Side-chain edits in an antibody Fv against a putative GTP cyclohydrolase

The surface this Fv covers on its target, a bacterial putative GTP cyclohydrolase 1 type 2, runs from two helices, across a loop bearing a proline and a tyrosine, to the nearby strands. The helices offer leucines and alanines, and glutamates add negative charge on either side.

Target sequence: MYKLVFFVPESHKELVKEAIFNAGAGQFDGYEFCSWETLGTGQFRPLSGSQPFIGESGKIEQVNEYRVETICTNDTIKAAVSALKLAHPYEEPAYQYWLVNQEDF

Starting Fv: VH: QVQLVQSGAEVKKPGSSVKVSCKASGGTFEQYDYNWVRQAPGQGLEWMGGIVAIVDRANYAQKFQGRVTITADKSTSTAYMELSSLRSEDTAVYYCARPLKIKRGYGEYLDVWGQGTTVTVSS VL: QSVLTQPPSASGTPGQRVTISCSGSSSNFGRYYINWYQQLPGTAPKLLIYDNNKRASGVPDRFSGSKSGTSASLAISGLQSEDEADYYCAAFDLSLFAWVFGGGIKLTVL

A model of the two together, with the target as the first chain:
Amino acid sequence: MYKLVFFVPESHKELVKEAIFNAGAGQFDGYEFCSWETLGTGQFRPLSGSQPFIGESGKIEQVNEYRVETICTNDTIKAAVSALKLAHPYEEPAYQYWLVNQEDF
Amino acid sequence: QVQLVQSGAEVKKPGSSVKVSCKASGGTFEQYDYNWVRQAPGQGLEWMGGIVAIVDRANYAQKFQGRVTITADKSTSTAYMELSSLRSEDTAVYYCARPLKIKRGYGEYLDVWGQGTTVTVSS
Amino acid sequence: QSVLTQPPSASGTPGQRVTISCSGSSSNFGRYYINWYQQLPGTAPKLLIYDNNKRASGVPDRFSGSKSGTSASLAISGLQSEDEADYYCAAFDLSLFAWVFGGGIKLTVL
């Protein structure tokens, strides 16, 4: 089982969730559309470089965004990540997934 | 090279319907939203509605609710706008437009526009 | 009525700097990322400015955008005859889940 985490602006939060749930994310033990989310502050400093036009300072930027997490099976994680990338407004969406244990001992 | 190519001009009678097509090329069709914006002669730009293709969900401006239907066909990479119960004031140029993917921390914008489709409603 | 308000027209002479305005209500305007679109006669709109002050690809640096309080501005320095066009401010309103456009401003180059 995978934990899938991504970061999304409010404008696309529900749309991205719907896309990944349609791809099989968020299904567990008789429940579907399972997720958890929190509003937070994303932070980054754009570096000078390869942009055709750099209109921003080298200043630390802060944006309001949601951290959204859900679960995927081994069979659904690839489709869920693909749907996330298609629905996400960003060229380079921030997301991670990792194996988790939820088995009985 | 992303392009939006719209169907040709139409002349319609009052009370009829028109369906305008917007064929997308370049990139993956369903990864974008497709918006419809109209412009009556001598008037400004007016958003009619749009569709989020990946989840097949349309949203409409209140003014057009009940008369407009926006759809997307992934198999042909084509978005459609159908306006029913046409009136003379529906005479306009109809544009399709879509956003580009954006960098983190940026707002939405409509970068790619179709060439426009002239619809004339004459009584 | 209109969420974004623009004056109907403006004018200038070649080489002049002109400023085109766009205003909105204090309740929503602060959350907007303002776009500016140029529309030449008989053509589709073209994106000039996004995210309040960022130039779209291929747009000359004589075009600049700004936003302060309940107002946004498009400045055009070194005005040229080909700048004669209609200019629209716009934003995506999250609470409406809708695009909103200003009424447009006709810029005449004398």

All structures and outcomes here are computed predictions, with no experimental check. Binder residues carry H: or L: for the heavy or light chain, and unprefixed residues, such as H12 or L15, are the target's. Numbering is sequential along each chain rather than by an antibody scheme. Each variant is made from and compared with the baseline, the best design so far, and its edits carry forward only if it ranks higher.

The first variant combines H:R104L and H:G105L in CDR-H3. H:R104 lies against F44 and Y90 and forms a salt bridge with E65, while the backbone of H:G105 hydrogen-bonds to Y90. The pair is strongly disfavored by the calculation, and the Fv can no longer be placed reliably. Leucine cannot replace the charge pairing, and a side chain at the glycine may crowd the loop, so either edit could be responsible.

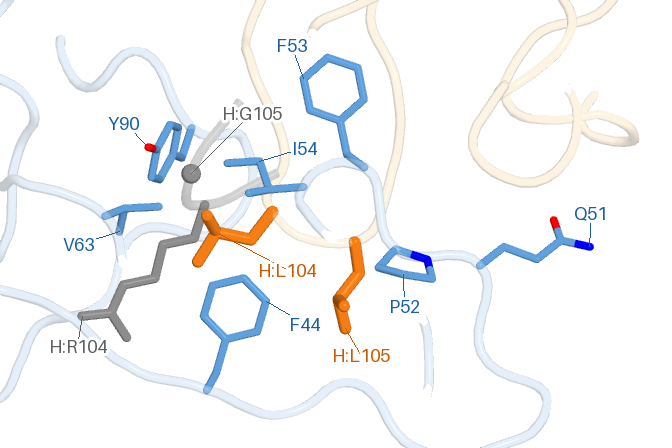
H:R104L and H:G105L near F44, F53 and Y90, with old side chains in gray, new ones in orange and target residues in blue. These views use one predicted model apiece and draw its polar contacts as dashes; some don't hold up in repeat predictions, and the text doesn't count them.

Next come H:E108Y in CDR-H3 and L:L94E in CDR-L3. The original glutamate hydrogen-bonds to H12, and the leucine touches S11. This variant ranks far higher and becomes the baseline. H:Y108 keeps a hydrogen bond to H12 and also rests against H12 and P89, while L:E94 still meets S11. Elsewhere, L:F97 gains contact with H12 and H:G105 loses its bond to Y90. A ring that adds packing while preserving a polar contact is a plausible explanation, although the two edits are not separated.

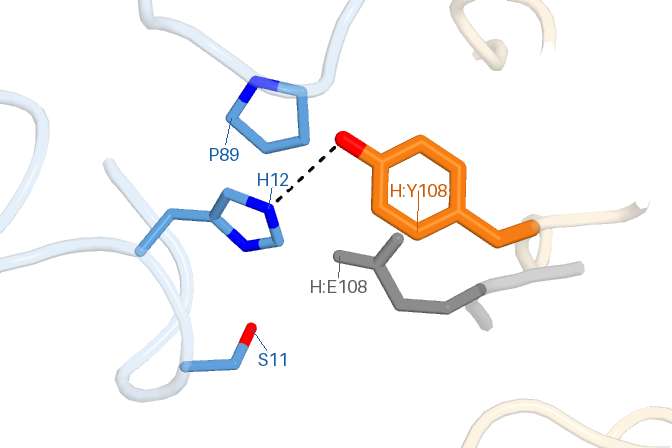
H:E108Y beside S11, H12 and P89.

H:V55Y and H:K101G alter two different loops. In CDR-H2, H:V55 sits on the helical residues E18 and A19. In CDR-H3, H:K101 hydrogen-bonds to the backbone of L86 and H88 and runs along P89, Y90 and E91. The combination is predicted to be highly deleterious, and no dependable binding mode emerges. Glycine removes all of the lysine's side-chain interactions, and tyrosine may be too bulky against the helix.

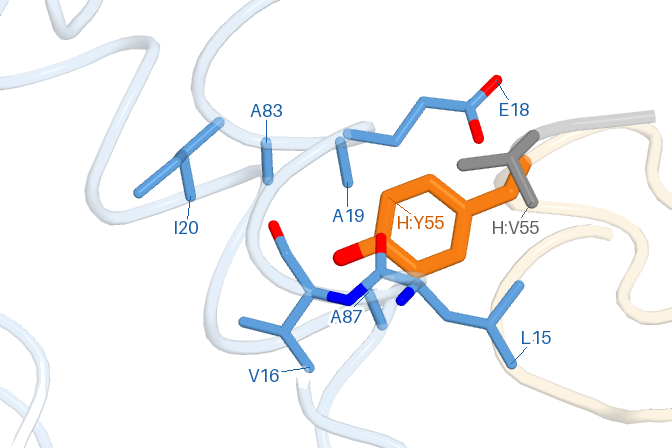
H:V55Y near L15, E18 and A19, with the variant overlaid on the baseline pose.

H:Q31A shortens a CDR-H1 residue that touches L86. It is expected to enhance affinity and joins the baseline. Alanine still reaches L86, and H:I54 picks up a contact with A83. The glutamine's long polar side chain appears unnecessary, and trimming it may let the neighboring loop settle closer to the helix.

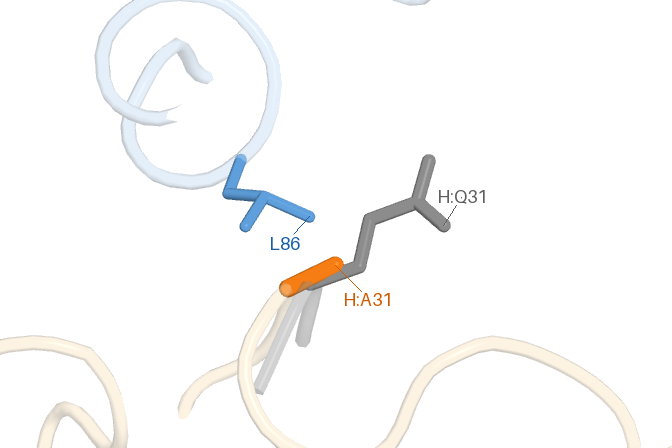
H:Q31A next to L86.

Another variant pairs H:V55N with H:G105E. The valine now contacts L15, E18 and A19, and the glycine only grazes F53, I54, V63 and Y90. The result ranks far lower, with no trustworthy pose to inspect. Asparagine puts an amide on a largely nonpolar patch and glutamate adds bulk and charge near hydrophobic residues, so both could contribute.

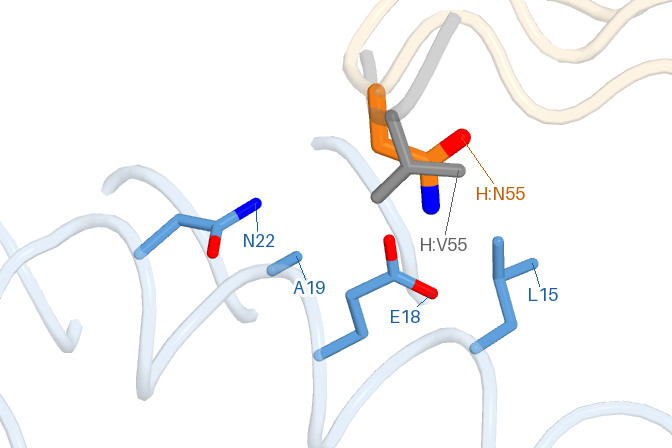
H:V55N among L15, E18, A19 and N22, superimposed on the baseline pose.

H:V55K and H:R104H replace the same valine and the arginine that spans F44, Y90 and E65. A large reduction in affinity is expected, and the placement of the Fv becomes uncertain. Lysine might seem a partner for E18, but it would also bring charge up against L15 and A19. Histidine, shorter than arginine and mostly neutral, is unlikely to sustain the E65 salt bridge.

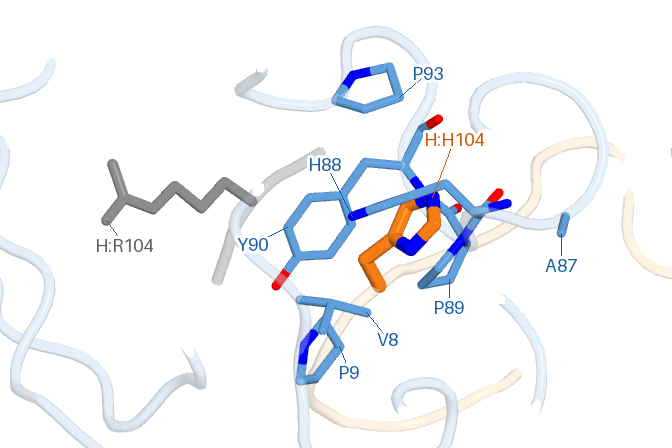
H:R104H with H88, P89 and Y90, the variant laid over the baseline pose.

H:T28I changes the other CDR-H1 residue that leans on L86. It is predicted to be neutral, so threonine stays. Isoleucine touches L86 as well, and H:K103 gains contacts with Q51 and P52. Extra hydrophobicity here seems to offer little, and the added contacts bring no evident benefit.

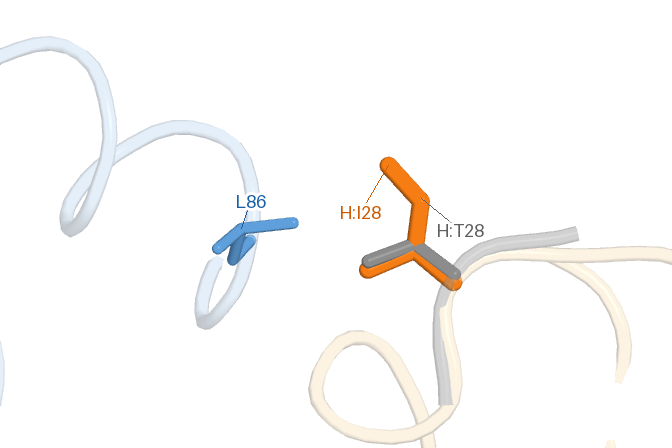
H:T28I beside L86.

H:G105K changes only the glycine that skims F53, I54, V63 and Y90. The calculation strongly disfavors it. The lysine's backbone hydrogen-bonds to Y90, H:K101 gains a bond to the K85 backbone, and H:K103 meets E92. However, H:I102 loses its backbone bond to P89, H:R104 leaves F44, and H:I54 leaves A83. Accommodating a side chain here probably distorts CDR-H3 at the expense of more valuable interactions.

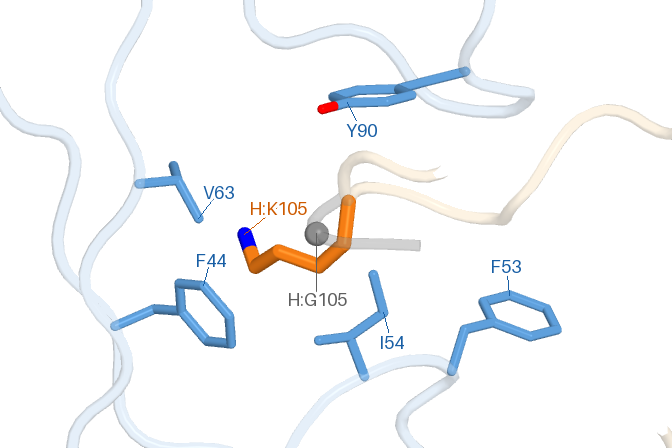
H:G105K among F44, F53, I54, V63 and Y90.

H:V55N appears again, now with H:R104V, changing the contacts with L15, E18 and A19 and those with F44, Y90 and E65. This variant ranks far below the baseline and yields no credible complex. Valine has neither arginine's reach nor its charge, and asparagine is more polar than the residue it replaces, but their shares of the loss are unknown.

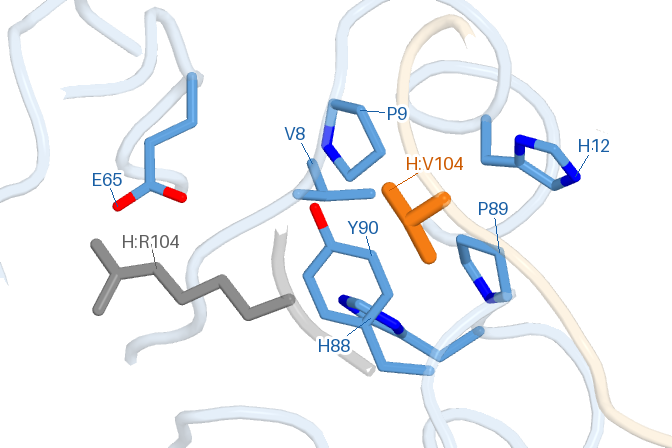
H:R104V near E65, P89 and Y90, overlaid on the baseline pose.

H:G105I puts a hydrophobic side chain where glycine lightly brushes F53, I54, V63 and Y90. It is expected to reduce affinity sharply. The isoleucine reaches F44, but the pose shifts and L:S57 meets F53. H:I102 loses both its backbone bond to P89 and its contact with Y90, and H:I54 parts from A83. Since charged and nonpolar replacements both disturb H:I102, glycine's small size or backbone freedom is probably what matters.

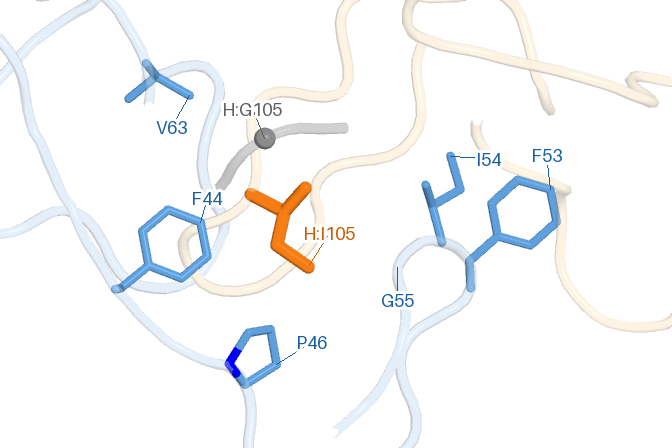
H:G105I with F44, F53, I54 and V63.

H:V55I comes with H:Y106S. The valine covers L15, E18 and A19, while the CDR-H3 tyrosine hydrogen-bonds to the backbone of Q51 and P52 and lies against P52 and F53. The pair is predicted to be beneficial, and both edits enter the baseline. H:I55 keeps the valine's partners, whereas H:S106 makes no consistent contact. Isoleucine may fill the helical patch better, or serine may relieve strain in the loop. Either way, the tyrosine's contacts appear dispensable in this combination.

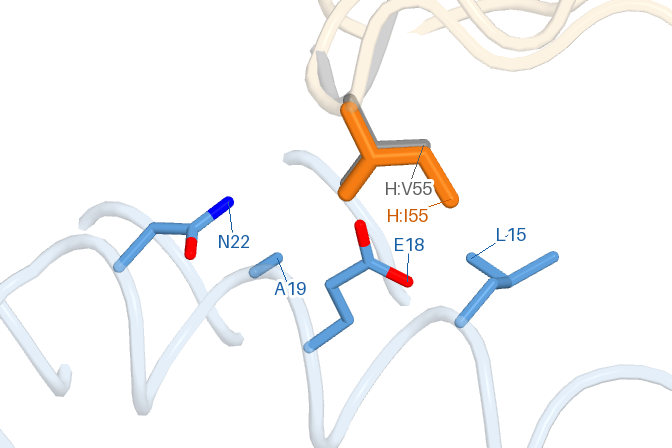
H:V55I against L15, E18, A19 and N22.

H:A31Q restores glutamine at the position touching L86, and L:R31S changes a CDR-L1 residue with no stable target contact. The variant ranks lower. Glutamine still meets L86, and the serine stays unengaged. H:Y108 regains a hydrogen bond to H12 and contact with P89, both absent from the current baseline, but H:I54 loses A83 and H:I102 loses its packing against P89. This fits the earlier preference for H:A31, though the light-chain edit may also matter.

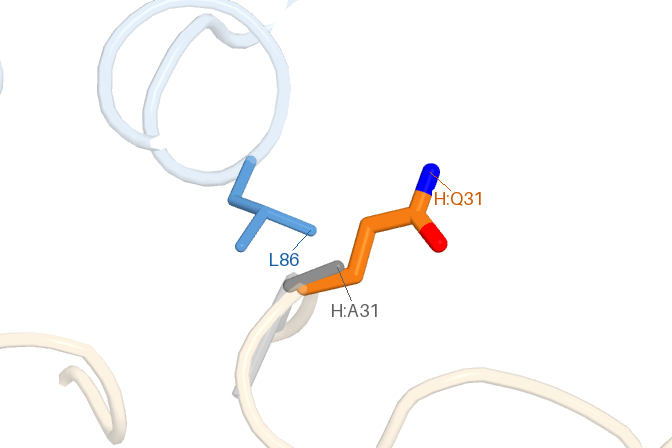
H:A31Q next to L86.

L:Y50V edits a framework residue that has no persistent contact with the target. The ranking is essentially unchanged, and the baseline keeps its tyrosine. Valine touches F53 and H:K103 touches Q51, again suggesting that extra contacts with this stretch of the target are worth little.

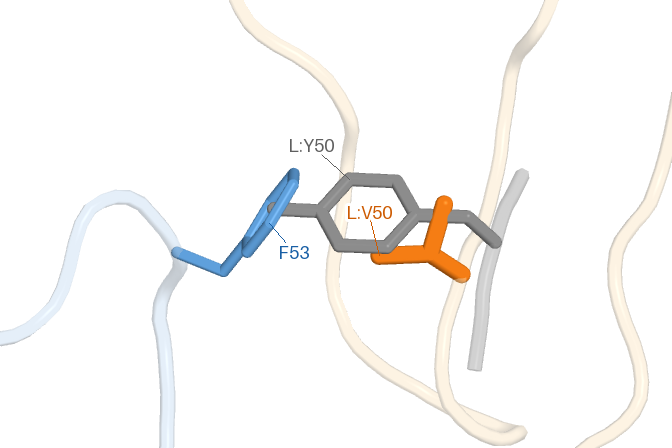
L:Y50V near F53.

H:I55N and L:F97H both border L15. The isoleucine also covers E18 and A19, and the CDR-L3 phenylalanine covers S11 and H12. Together they are heavily disfavored by the calculation. Asparagine hydrogen-bonds to E18 and the L15 backbone, while histidine makes only glancing contact with S11 and L15. H:I54 loses A19, although H:R57 reaches L15 and H:Y108 recovers its H12 bond and P89 contact. The new hydrogen bonds probably cannot repay the lost nonpolar packing and the cost of stripping water from polar groups.

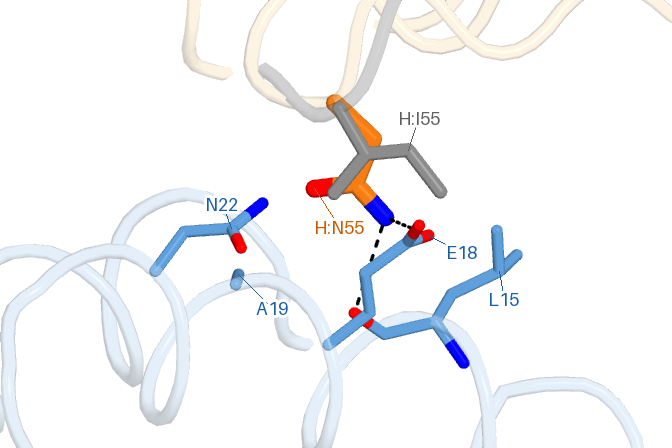
H:I55N with L15, E18, A19 and N22.

H:I55M and H:I102M exchange two isoleucines for methionine. The first sits on L15, E18 and A19. The second pairs its backbone with those of P89 and E91 and rests against P89 and Y90. The predicted effect is strongly deleterious. Both methionines retain those interactions and H:G105 bonds to Y90, but H:I54 loses A19 and L:F97 loses S11 and L15. Contacts at the edited positions do not explain the drop. Possibly the stiffer, beta-branched isoleucines hold the interface in shape better.

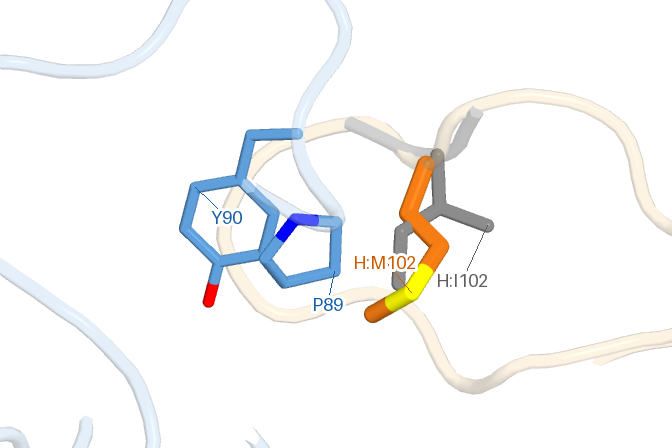
H:I102M beside P89 and Y90.

H:R57A and H:K101I replace two basic residues: the CDR-H2 arginine that pairs with E18, and the lysine that bonds to the L86 and H88 backbone and lies along P89 to E91. Affinity is expected to fall steeply, and no reliable pose is found. Alanine cannot form the salt bridge and isoleucine's side chain cannot donate hydrogen bonds, so the variant probably loses two polar anchors at once.

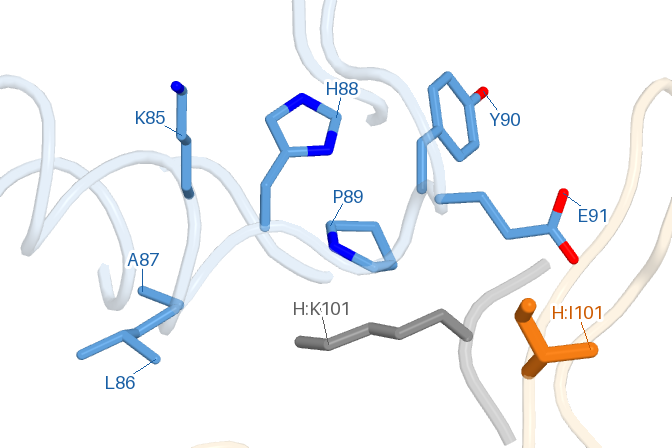
H:K101I near L86, H88, P89 and E91, superimposed on the baseline pose.

H:Y108T replaces the ring that rests on H12. It is disfavored by the calculation. Threonine makes no lasting contact with the target, while H:K103 picks up P52. The shorter side chain apparently cannot reach H12, which supports a contribution from the tyrosine itself.

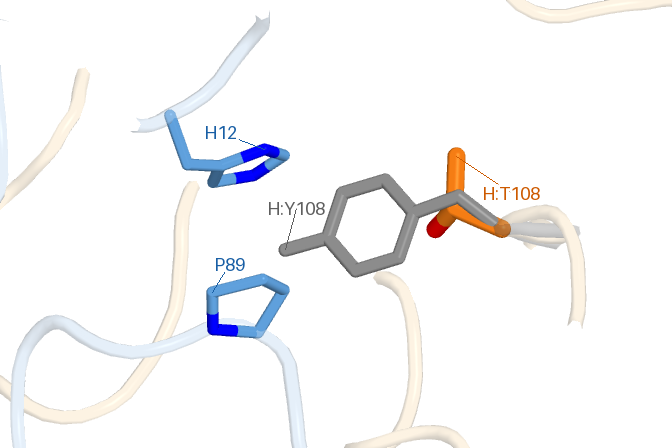
H:Y108T with H12 and P89.

The best design overall carries H:Q31A, H:V55I, H:Y106S, H:E108Y and L:L94E. It ranks far higher than the starting Fv, and its interface is predicted with confidence.

Final Fv: VH: QVQLVQSGAEVKKPGSSVKVSCKASGGTFEAYDYNWVRQAPGQGLEWMGGIVAIIDRANYAQKFQGRVTITADKSTSTAYMELSSLRSEDTAVYYCARPLKIKRGSGYYLDVWGQGTTVTVSS VL: QSVLTQPPSASGTPGQRVTISCSGSSSNFGRYYINWYQQLPGTAPKLLIYDNNKRASGVPDRFSGSKSGTSASLAISGLQSEDEADYYCAAFDESLFAWVFGGGIKLTVL

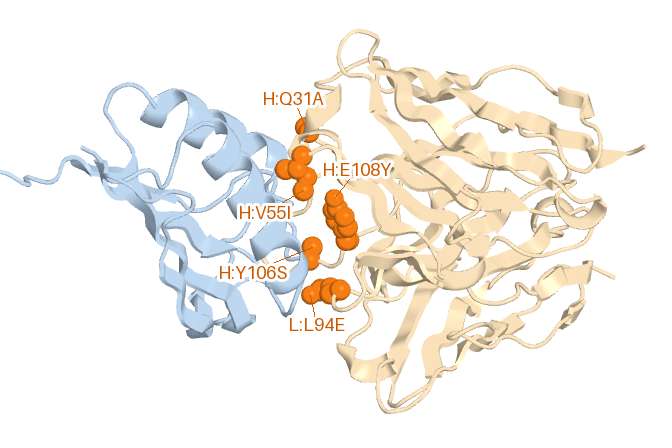
The whole final complex, with the target in pale blue, the binder in pale orange and side chains that differ from the start as orange spheres.

Over this target's helices, the predictions favor compact nonpolar side chains: H:V52 and H:I55 around L15, H:I54 across A19, A83, L86 and A87, and a small H:A31 beside L86, where H:T28 can equally be isoleucine. The preferred design also covers S11, H12 and L15 with the aromatic L:F97, backed by H:Y108 on H12 and L:E94 on S11.

They also favor keeping three long basic residues: H:R57 for E18, H:K101 for the L86 and H88 backbone, and H:R104 for E65, F44 and Y90. H:I102 holds the backbone pairing with P89 and E91. These four are only changed alongside other edits, so their individual weights are uncertain.

The changes to avoid, by these predictions, are bulky replacements for H:G105, a short residue in place of H:Y108, and combinations that strip the basic anchors or put polar, aromatic or flexible side chains in place of H:I55. Additional contacts around Q51 to F53 bring no predicted gain, and matter less than preserving the fit on the helices and the P89 to E91 loop.